Our target is a stretch of Transportin-1, a nuclear import receptor, here from a flowering plant. The site is a helical surface with adjoining loops. It has a hydrophobic middle, rich in leucine, with acidic side chains along its edges.

Here is the target sequence: MPAALYNSMDKYLQGLFVLANDPVAEVRKLVCAAFVQLTEVLPSSIEPHLRNVMEYMLQVNKDPDEEVALEACEFWSAYCDAQLPPDNLKELLPRLIPVLLSNMAYADDDESLLDAEVVFC

And here is our starting design, a minibinder of 77 residues: MDVMELLRELMEIILEENGKSSSPENREKALRRAKRALSVLSKLVEFAEDDEELLEEFKEAVEMAMKRRKRRRKKKQ

Co-folded model of the target and the binder:
Amino acid sequence: MPAALYNSMDKYLQGLFVLANDPVAEVRKLVCAAFVQLTEVLPSSIEPHLRNVMEYMLQVNKDPDEEVALEACEFWSAYCDAQLPPDNLKELLPRLIPVLLSNMAYADDDESLLDAEVVFC
Amino acid sequence: MDVMELLRELMEIILEENGKSSSPENREKALRRAKRALSVLSKLVEFAEDDEELLEEFKEAVEMAMKRRKRRRKKKQ
């Protein structure tokens, strides 16, 4: 990668991480979409930061905004397709699987929240 | 029963429960969430296909989710 492109990418990623916890859901959604696109198009740009991005996306799966949480699902799909190192994903799966199962059942009413409290699991 | 069969059963339970939801808008949102999560979970099953320990953790998680749904149905009756 040319040095000028590498420096611009580094600044871009720093900007994404600054905006990652923005209180406005649309901003968080756009940050997630940017990470999805980088994973699909230029996974080498994500690879040096992979653990931090994965931890962030796991948090995004739990985001109260549905559109933001759906972008996290797109990220995991892109990760699987991108030929990124498998060991990091394997390590995270015990935490990721319950979150995705919760995403399957997540609803605006109290049903999934009540289940979590009652079952304690 | 393999993990994919368990996931399909869980999806059927969720779809049945979703049909009882109060509003069409909420049903549509929940369906979108369920389909997207299931798609990712299916890819993760393929990712884990050679790792028996991980597949067993997968099965246990899905079974727990189904048991939680069955207990919820009993409480509402």
């Amino acid at each position: 990668m040319p040095a000028a492109l590498y420096n611009s990418m580094d600044k871009y990623l720093q900007g994404l991480f600054v905006l990652a916890n923005d209180p406005v859901a649309e901003v968080r959604k756009l940050v997630c979409a940017a990470f999805v696109q980088l994973t699909e198009v230029l996974p080498s740009s994500i690879e040096p930061h992979l653990r931090n991005v994965m931890e962030y996306m796991l948090q995004v799966n739990k985001d109260p905004d549905e559109e933001v949480a759906l972008e996290a699902c797109e990220f995991w799909s892109a990760y699987c397709d991108a030929q990124l190192p498998p060991d990091n994903l394997k390590e995270l799966l015990p935490r990721l699987i319950p979150v995705l199962l919760s995403n399957m059942a997540y609803a605006d009413d109290d049903e999934s929240l009540l289940d979590a409290e009652v079952v304690f699991c | 029963m393999d993990v994919m069969e368990l996931l399909r059963e869980l999806m059927e339970i969720i779809l049945e429960e979703n049909g009882k939801s109060s509003s069409p808008e909420n049903r549509e949102k929940a369906l979108r969430r369920a389909k997207r999560a299931l798609s990712v979970l299916s890819k993760l099953v393929e990712f884990a296909e050679d790792d028996e320990e991980l597949l067993e953790e997968f099965k246990e998680a899905v079974e727990m989710a189904m048991k939680r749904r069955k207990r919820r149905r009993k409480k509402k009756q």

The binder's second helix lies across the site, setting V40, L41, L44 and F47 against hydrophobic surface while R32, R36 and K43 pair with target acids. Its first helix meets target M104, and its third covers target L93, I97 and L101. Every structure and outcome you will hear about is computed, a plausible prediction that nobody has measured. Each round makes several changes to the running best, initially this starting design, and a change always names a binder residue.

We begin with K29E, R36E and F58T, and predicted binding worsens sharply. The model cannot place this binder reliably, so we have only the old contacts to consult. Binder R36 lay on target L70 and formed a salt bridge with E74, while binder F58 covered target I97. Turning two positive charges negative beside an acidic edge probably causes repulsion, and threonine offers less hydrophobic surface than phenylalanine.

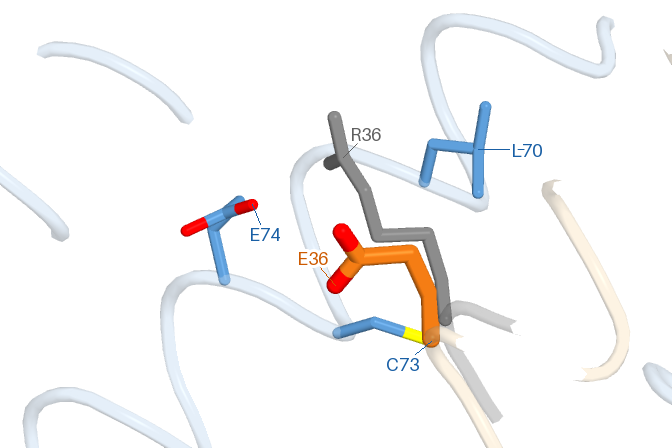
R36E near target L70, C73 and E74, with the old side chain gray, the new one orange and target residues blue. Dashes in these pictures mark polar contacts in a single prediction; the text follows the consensus of the predictions, so the two can differ.

With K29Y, F47S and R72H, the modelled interface is likely worse than that of the running best. The tyrosine hydrogen-bonds to target E67, but binder R32 loses its salt bridge there. The small, polar serine gives up the phenylalanine's contacts with target P86, L89, K90 and L93, and the histidine leaves target E111 and only grazes D115. Together, the losses seem to outweigh the new bond.

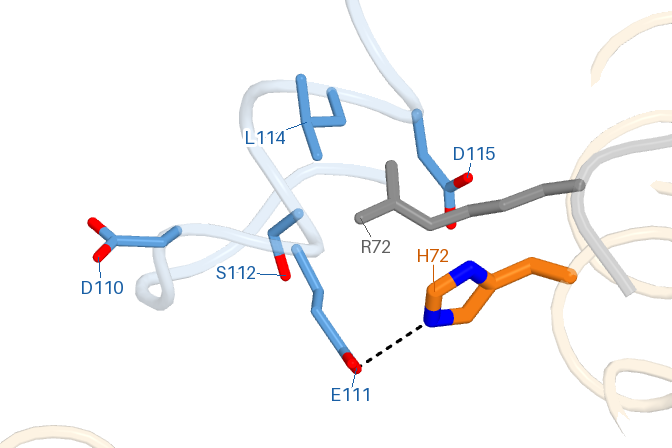
R72H with target E111, D115 and their neighbors.

Round three brings A34G, L41R and R72Q, and the predicted effect on binding is unfavorable. The binder settles in a different orientation. Its position 41 moves from target L100, L101 and M104 to L113 and V119, the glycine leaves target M104, and the glutamine hydrogen-bonds to target E66. A charge is costly to bury in a hydrophobic patch, which may explain the move.

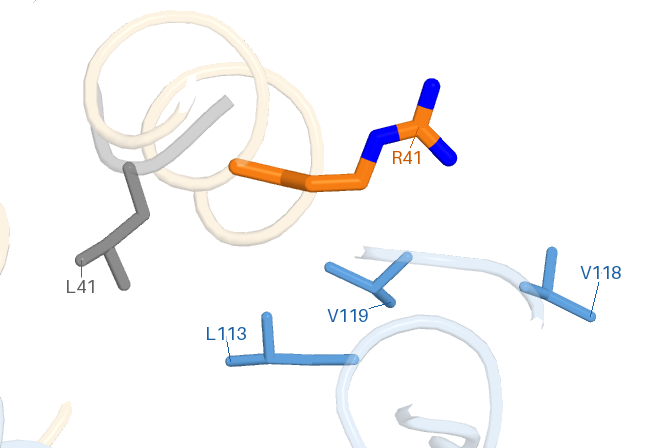
L41R with target L113, V118 and V119, the old binder overlaid on the new pose.

Carrying L44I, F58W and K75V, the binder is expected to attach far less firmly. No dependable arrangement emerges. Binder L44 had nestled among target L89, L93 and L96, and F58 against I97, whereas binder K75 had no lasting partner. Isoleucine branches closer to the backbone and tryptophan is bulkier, so either could spoil the hydrophobic fit.

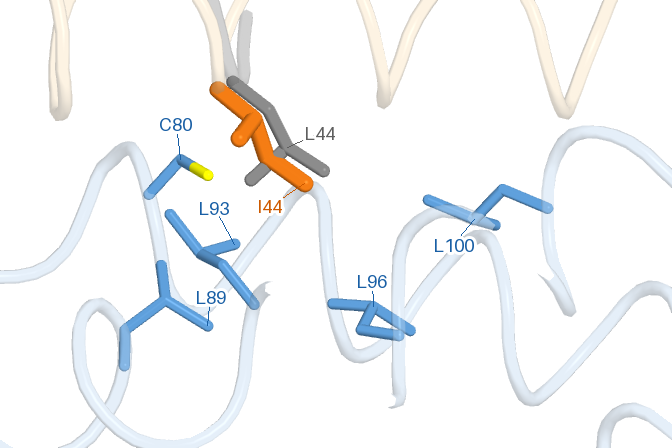
L44I with target L89, L93, L96 and nearby residues.

Next come R32K, R33K and F58I, whose predicted affinity trails that of the running best. Binder position 32 trades its salt bridge with target E67 for contact with L70. Position 33 trades a hydrogen bond to the backbone of target Y106 for a salt bridge with E111, and the isoleucine still reaches target I97. Charge is preserved, so arginine's reach and hydrogen-bonding geometry may matter, as may the lost aromatic ring.

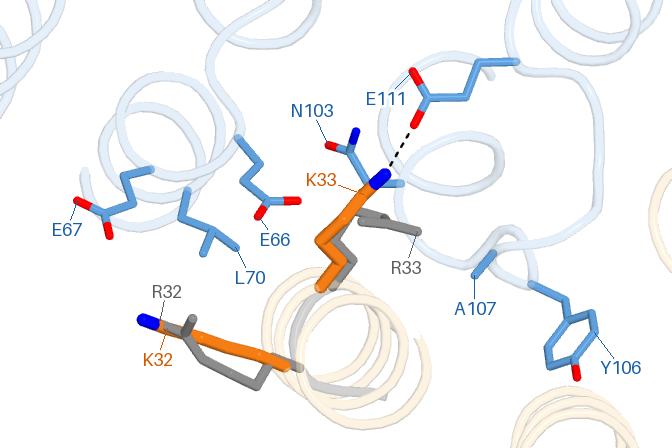
R33K and R32K with target E67, L70, N103, Y106 and E111.

In round six, with F47L, D51G and R69Y, computed binding worsens. The leucine touches target C80 and L89, letting go of P86, K90 and L93. The glycine, in a binder loop, gives up a faint contact with target K90, while the tyrosine settles on target A105. Reduced coverage and a floppier loop are possible costs, though we cannot separate them.

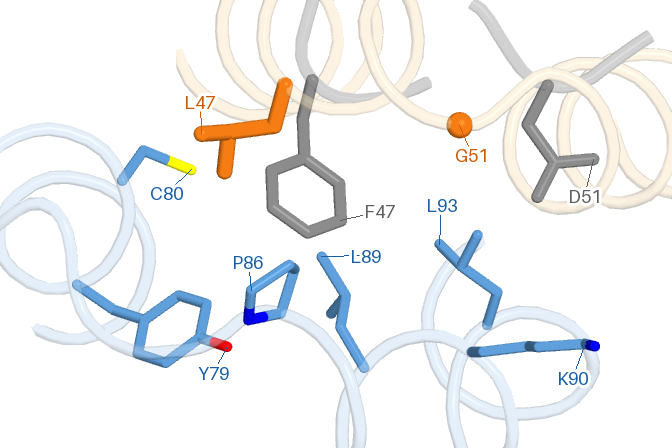
F47L and D51G with target C80, P86, L89, K90 and L93.

For K29R, D51E and R68P, the modelled interface is likely on a par with that of the running best. The new arginine forms a salt bridge with target E66, and the glutamate, longer than aspartate, forms one with target K90. However, the proline drops the contacts with target D115 and V119, and binder R32 parts from target E67. Gains and losses may cancel, and we keep the starting design.

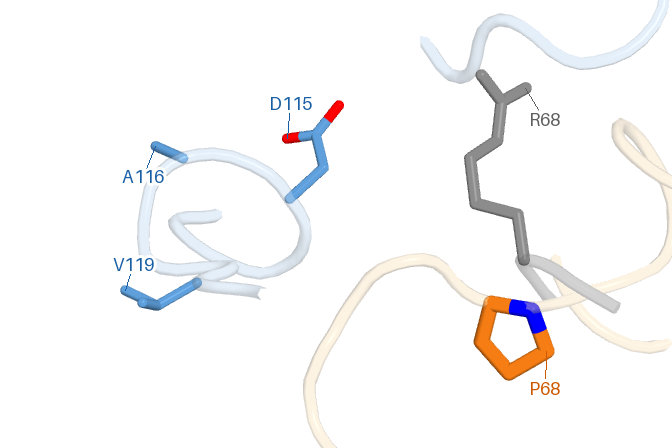
R68P with target D115, A116 and V119.

Now take A34Y, R36V and R69M, whose computed effect on binding is unfavorable. The valine touches target L70 and C73 but cannot pair with E74. The tyrosine stays on target M104, although binder L38 loses its place there, perhaps through crowding. The methionine, like the arginine before it, only brushes target A105.

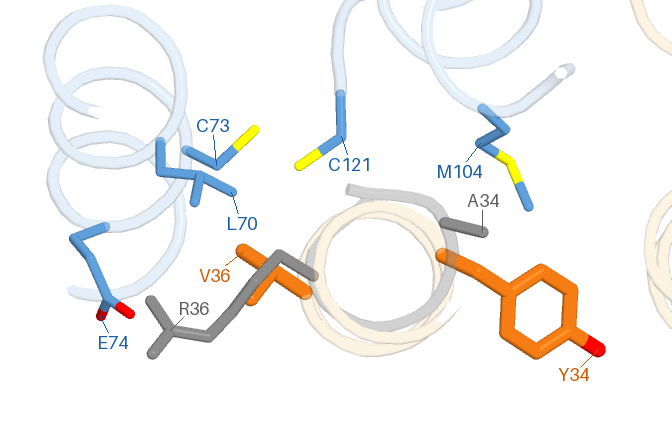
R36V and A34Y with target L70, C73, E74 and M104.

Carrying K29H, L41F and F58M, the binder is predicted to hold on much less firmly. The histidine rests on target E66 and the methionine keeps I97, but the binder shifts. Its position 41 now meets target I97 and L101, abandoning L100 and M104, and binder M11 also slips off M104. I read this as a rigid ring fitting poorly where leucine sat.

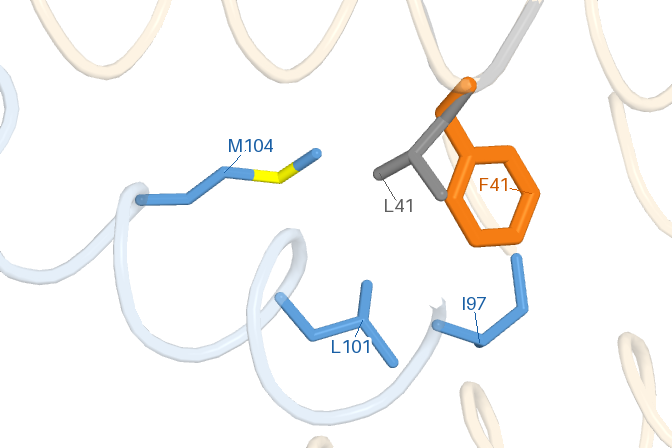
L41F with target I97, L101 and M104, the old binder overlaid on the new pose.

Round ten tries K29T, E57L and R72N, and the predicted affinity falls far behind that of the running best. The threonine meets target E66 and the leucine K90, while the asparagine lets go of target E111. The binder shifts, pulling its L41 off target L101 and its L44 off L93 and L96. Changes at the rim can apparently loosen the center.

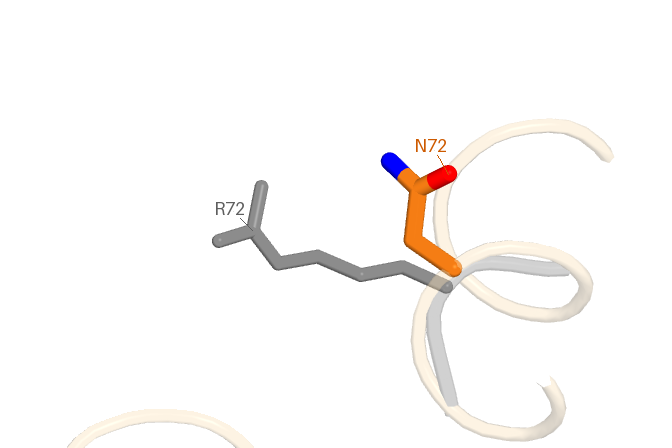
R72N, with the old binder overlaid on the new pose and no target residue near enough to draw.

With L10I, F47L and F58L, modelled binding worsens. The isoleucine loses target M104, and binder L47 touches only target C80. Binder L58 reaches target L93 as well as I97, but the binder slides, losing contacts from its L41 to target L101 and from its L44 to L96. All the replacements are hydrophobic, which suggests that shape matters too.

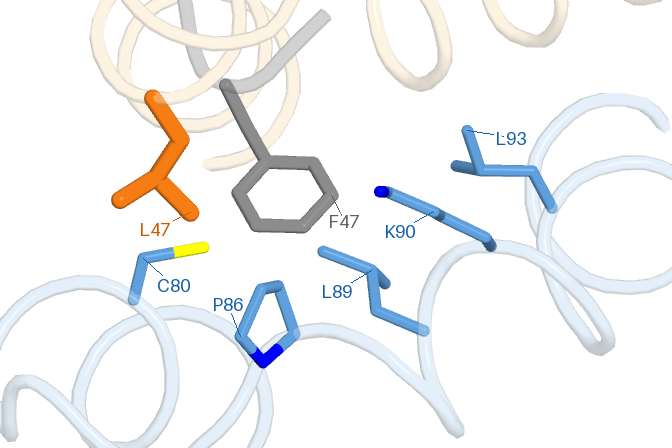
F47L with target C80, P86, L89, K90 and L93.

For I14V, L41M and R72M, the computed interface is likely poorer than that of the running best. The shorter valine hardly reaches target M104. Binder M41 keeps target L100 and L101 but loses M104, as does binder L38, and binder M72 finds no steady partner. Thinner packing around target M104 is a plausible cause.

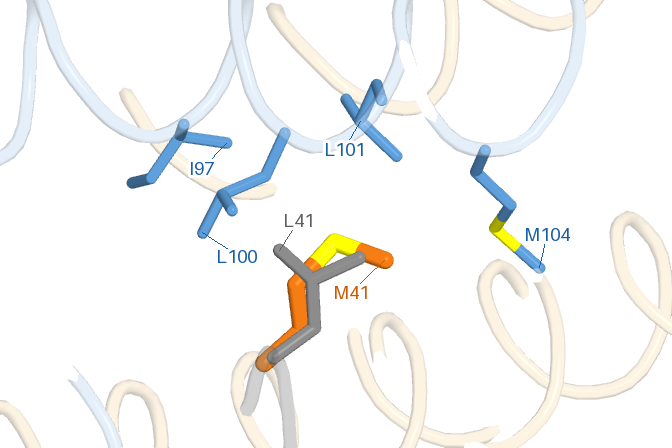
L41M with target I97, L100, L101 and M104.

Round thirteen combines L41M with R71K and R72W, and the expected effect on binding is unfavorable. Binder position 71 has no stable contact before or after, and the tryptophan lies on target S112 in place of E111. Once more the methionine misses target M104, which hints that branched leucine fills this spot better, though neither round tests L41M alone.

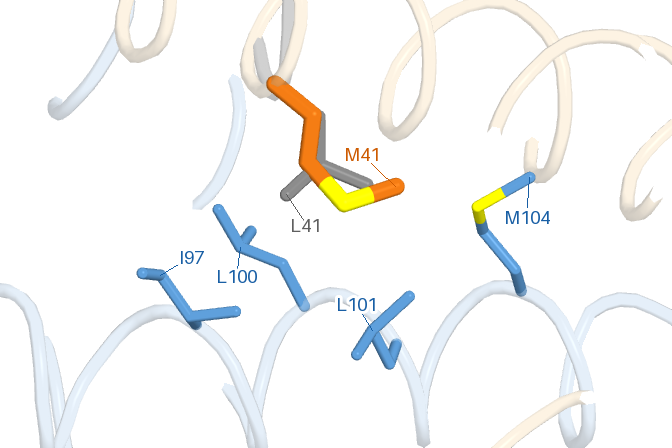
L41M beside target I97, L100, L101 and M104.

Carrying I14S, A30Q and A61M, the binder is predicted to attach more firmly. On the first helix, serine replaces packing against target M104 with a hydrogen bond to its backbone. Both alanines scarcely reached the target. Now the glutamine on the second helix hydrogen-bonds to target E66 and the backbone of A107 while lying against Y106, and the methionine on the third covers target P94, I97 and P98. Polar groups meet polar partners and a greasy chain meets greasy surface, so each may contribute. We carry all three forward as the new running best.

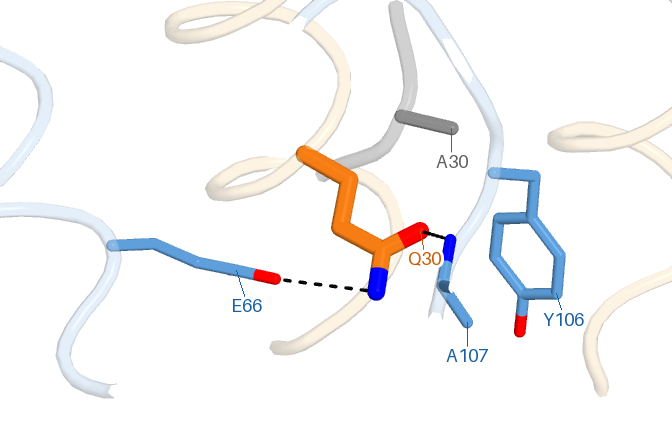
A30Q with target E66, Y106 and A107.

On that design we try N18E, F47L and R72K, and the predicted affinity exceeds that of the running best. The glutamate, on the first helix, leans against target Y106, which the shorter asparagine only skimmed. The leucine keeps target L89 and K90 but releases P86, and the lysine gives up the arginine's latest partners, target D109 and L113, salt bridge included. Closer packing on Y106 may help, though the contacts do not fully explain the gain. Notice that F47L appeared in two losing rounds, so its company seems to matter. All three changes join the running best.

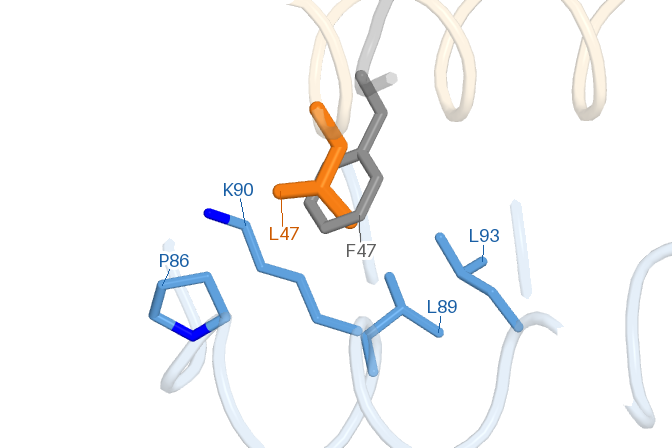
F47L with target P86, L89, K90 and L93.

With L15R, R33K and E57R, predicted binding worsens. Neither new arginine does much at the interface. Binder R33 had hydrogen-bonded to the backbone of target N103 and A105, and lysine exchanges those bonds for a salt bridge with target E66. Binder E17 and Q30 also lose their bonds to the backbone of target Y106 and A107. Arginine's forked head probably supports this network in a way lysine cannot.

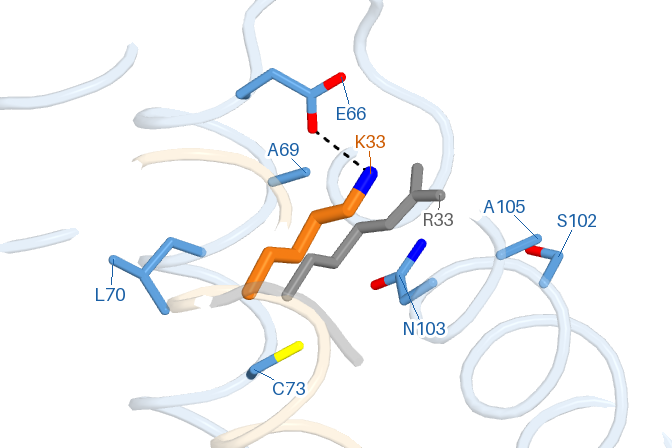
R33K with target E66, A69, N103 and A105.

For S21A, S22A and A37V, the modelled interface is likely weaker than that of the running best. The two loop positions have no regular target contact either way. The valine adds target M104 to alanine's partners, L100 and N103, but the binder shifts, and its S14 and E17 lose their bonds to the backbone of target M104 and Y106. The extra bulk may act as a wedge.

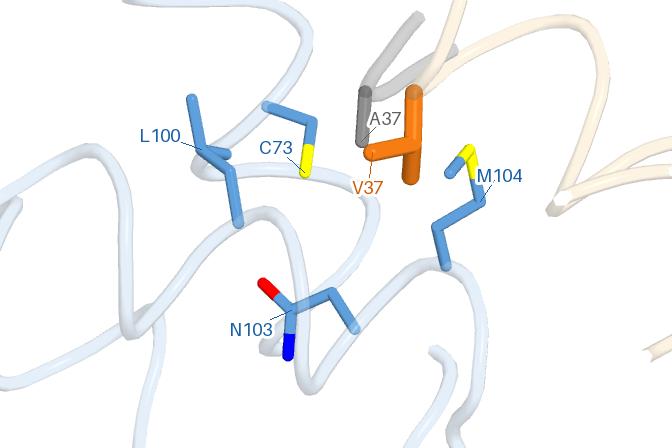
A37V with target C73, L100, N103 and M104.

Round eighteen brings M11Y, R27M and K43L, and the predicted effect on binding is unfavorable. The leucine lies against target S77 and C80 but cannot reproduce lysine's hydrogen bond to S77 or salt bridge with D81. The tyrosine only grazes target M104, position 27 loses a faint touch on target Y106, and binder E17 and Q30 lose their bonds to the target backbone. Any of these losses could contribute.

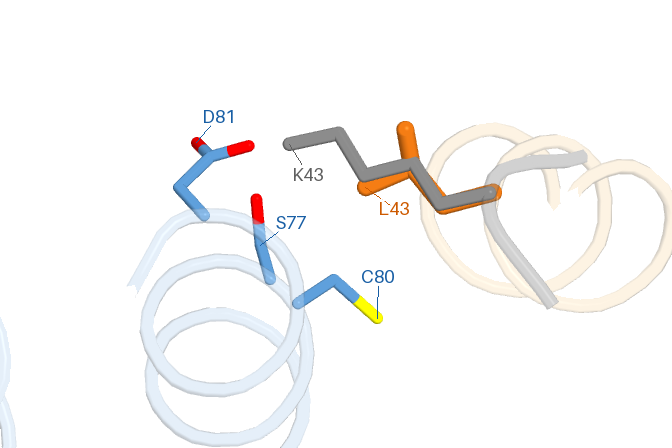
K43L with target S77, C80 and D81.

So the overall best comes from round fifteen. It carries I14S, N18E, A30Q, F47L, A61M and R72K, and it is predicted to bind far better than the start, with a confidently modelled interface.

Here is its sequence: MDVMELLRELMEISLEEEGKSSSPENREKQLRRAKRALSVLSKLVELAEDDEELLEEFKEMVEMAMKRRKRKRKKKQ

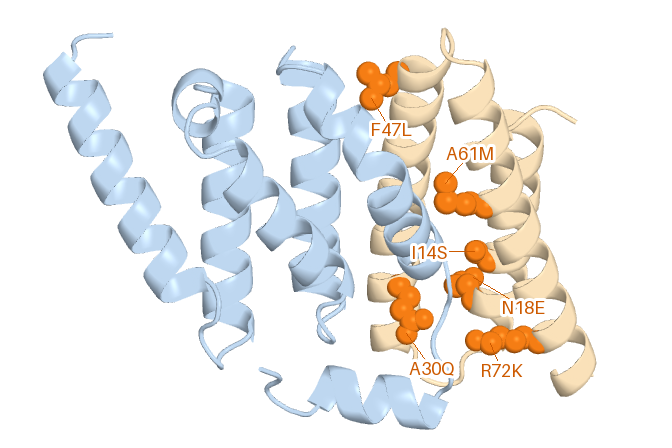
The whole final complex, with the target pale blue, the binder pale orange and side chains that differ from the start as orange spheres.

What does this target want from a binder? Bearing in mind that no change was tested alone, the predictions favor a closely fitted hydrophobic center. That means binder V40, L41 and L44 against the target's helices, L10, M11 and L38 around target M104, and F58 and M61 over target I97, with small alanines at binder positions 34 and 37. Position 47 can be phenylalanine or, in suitable company, leucine.

Along the acidic edge, they favor positive side chains: binder R32, R36 and K43 facing target E67, E74 and D81. From target N103 to A107, they favor hydrogen bonds to the backbone, supplied by binder S14, E17, Q30, R33 and R69, with binder E18 resting on target Y106.

They disfavor designs that replace binder L41 or F58, add bulk at 34 or 37, swap R33 for lysine, or remove the positive charge at 36 or 43. And they caution against picking up a contact at the rim at the price of the central packing or those backbone hydrogen bonds.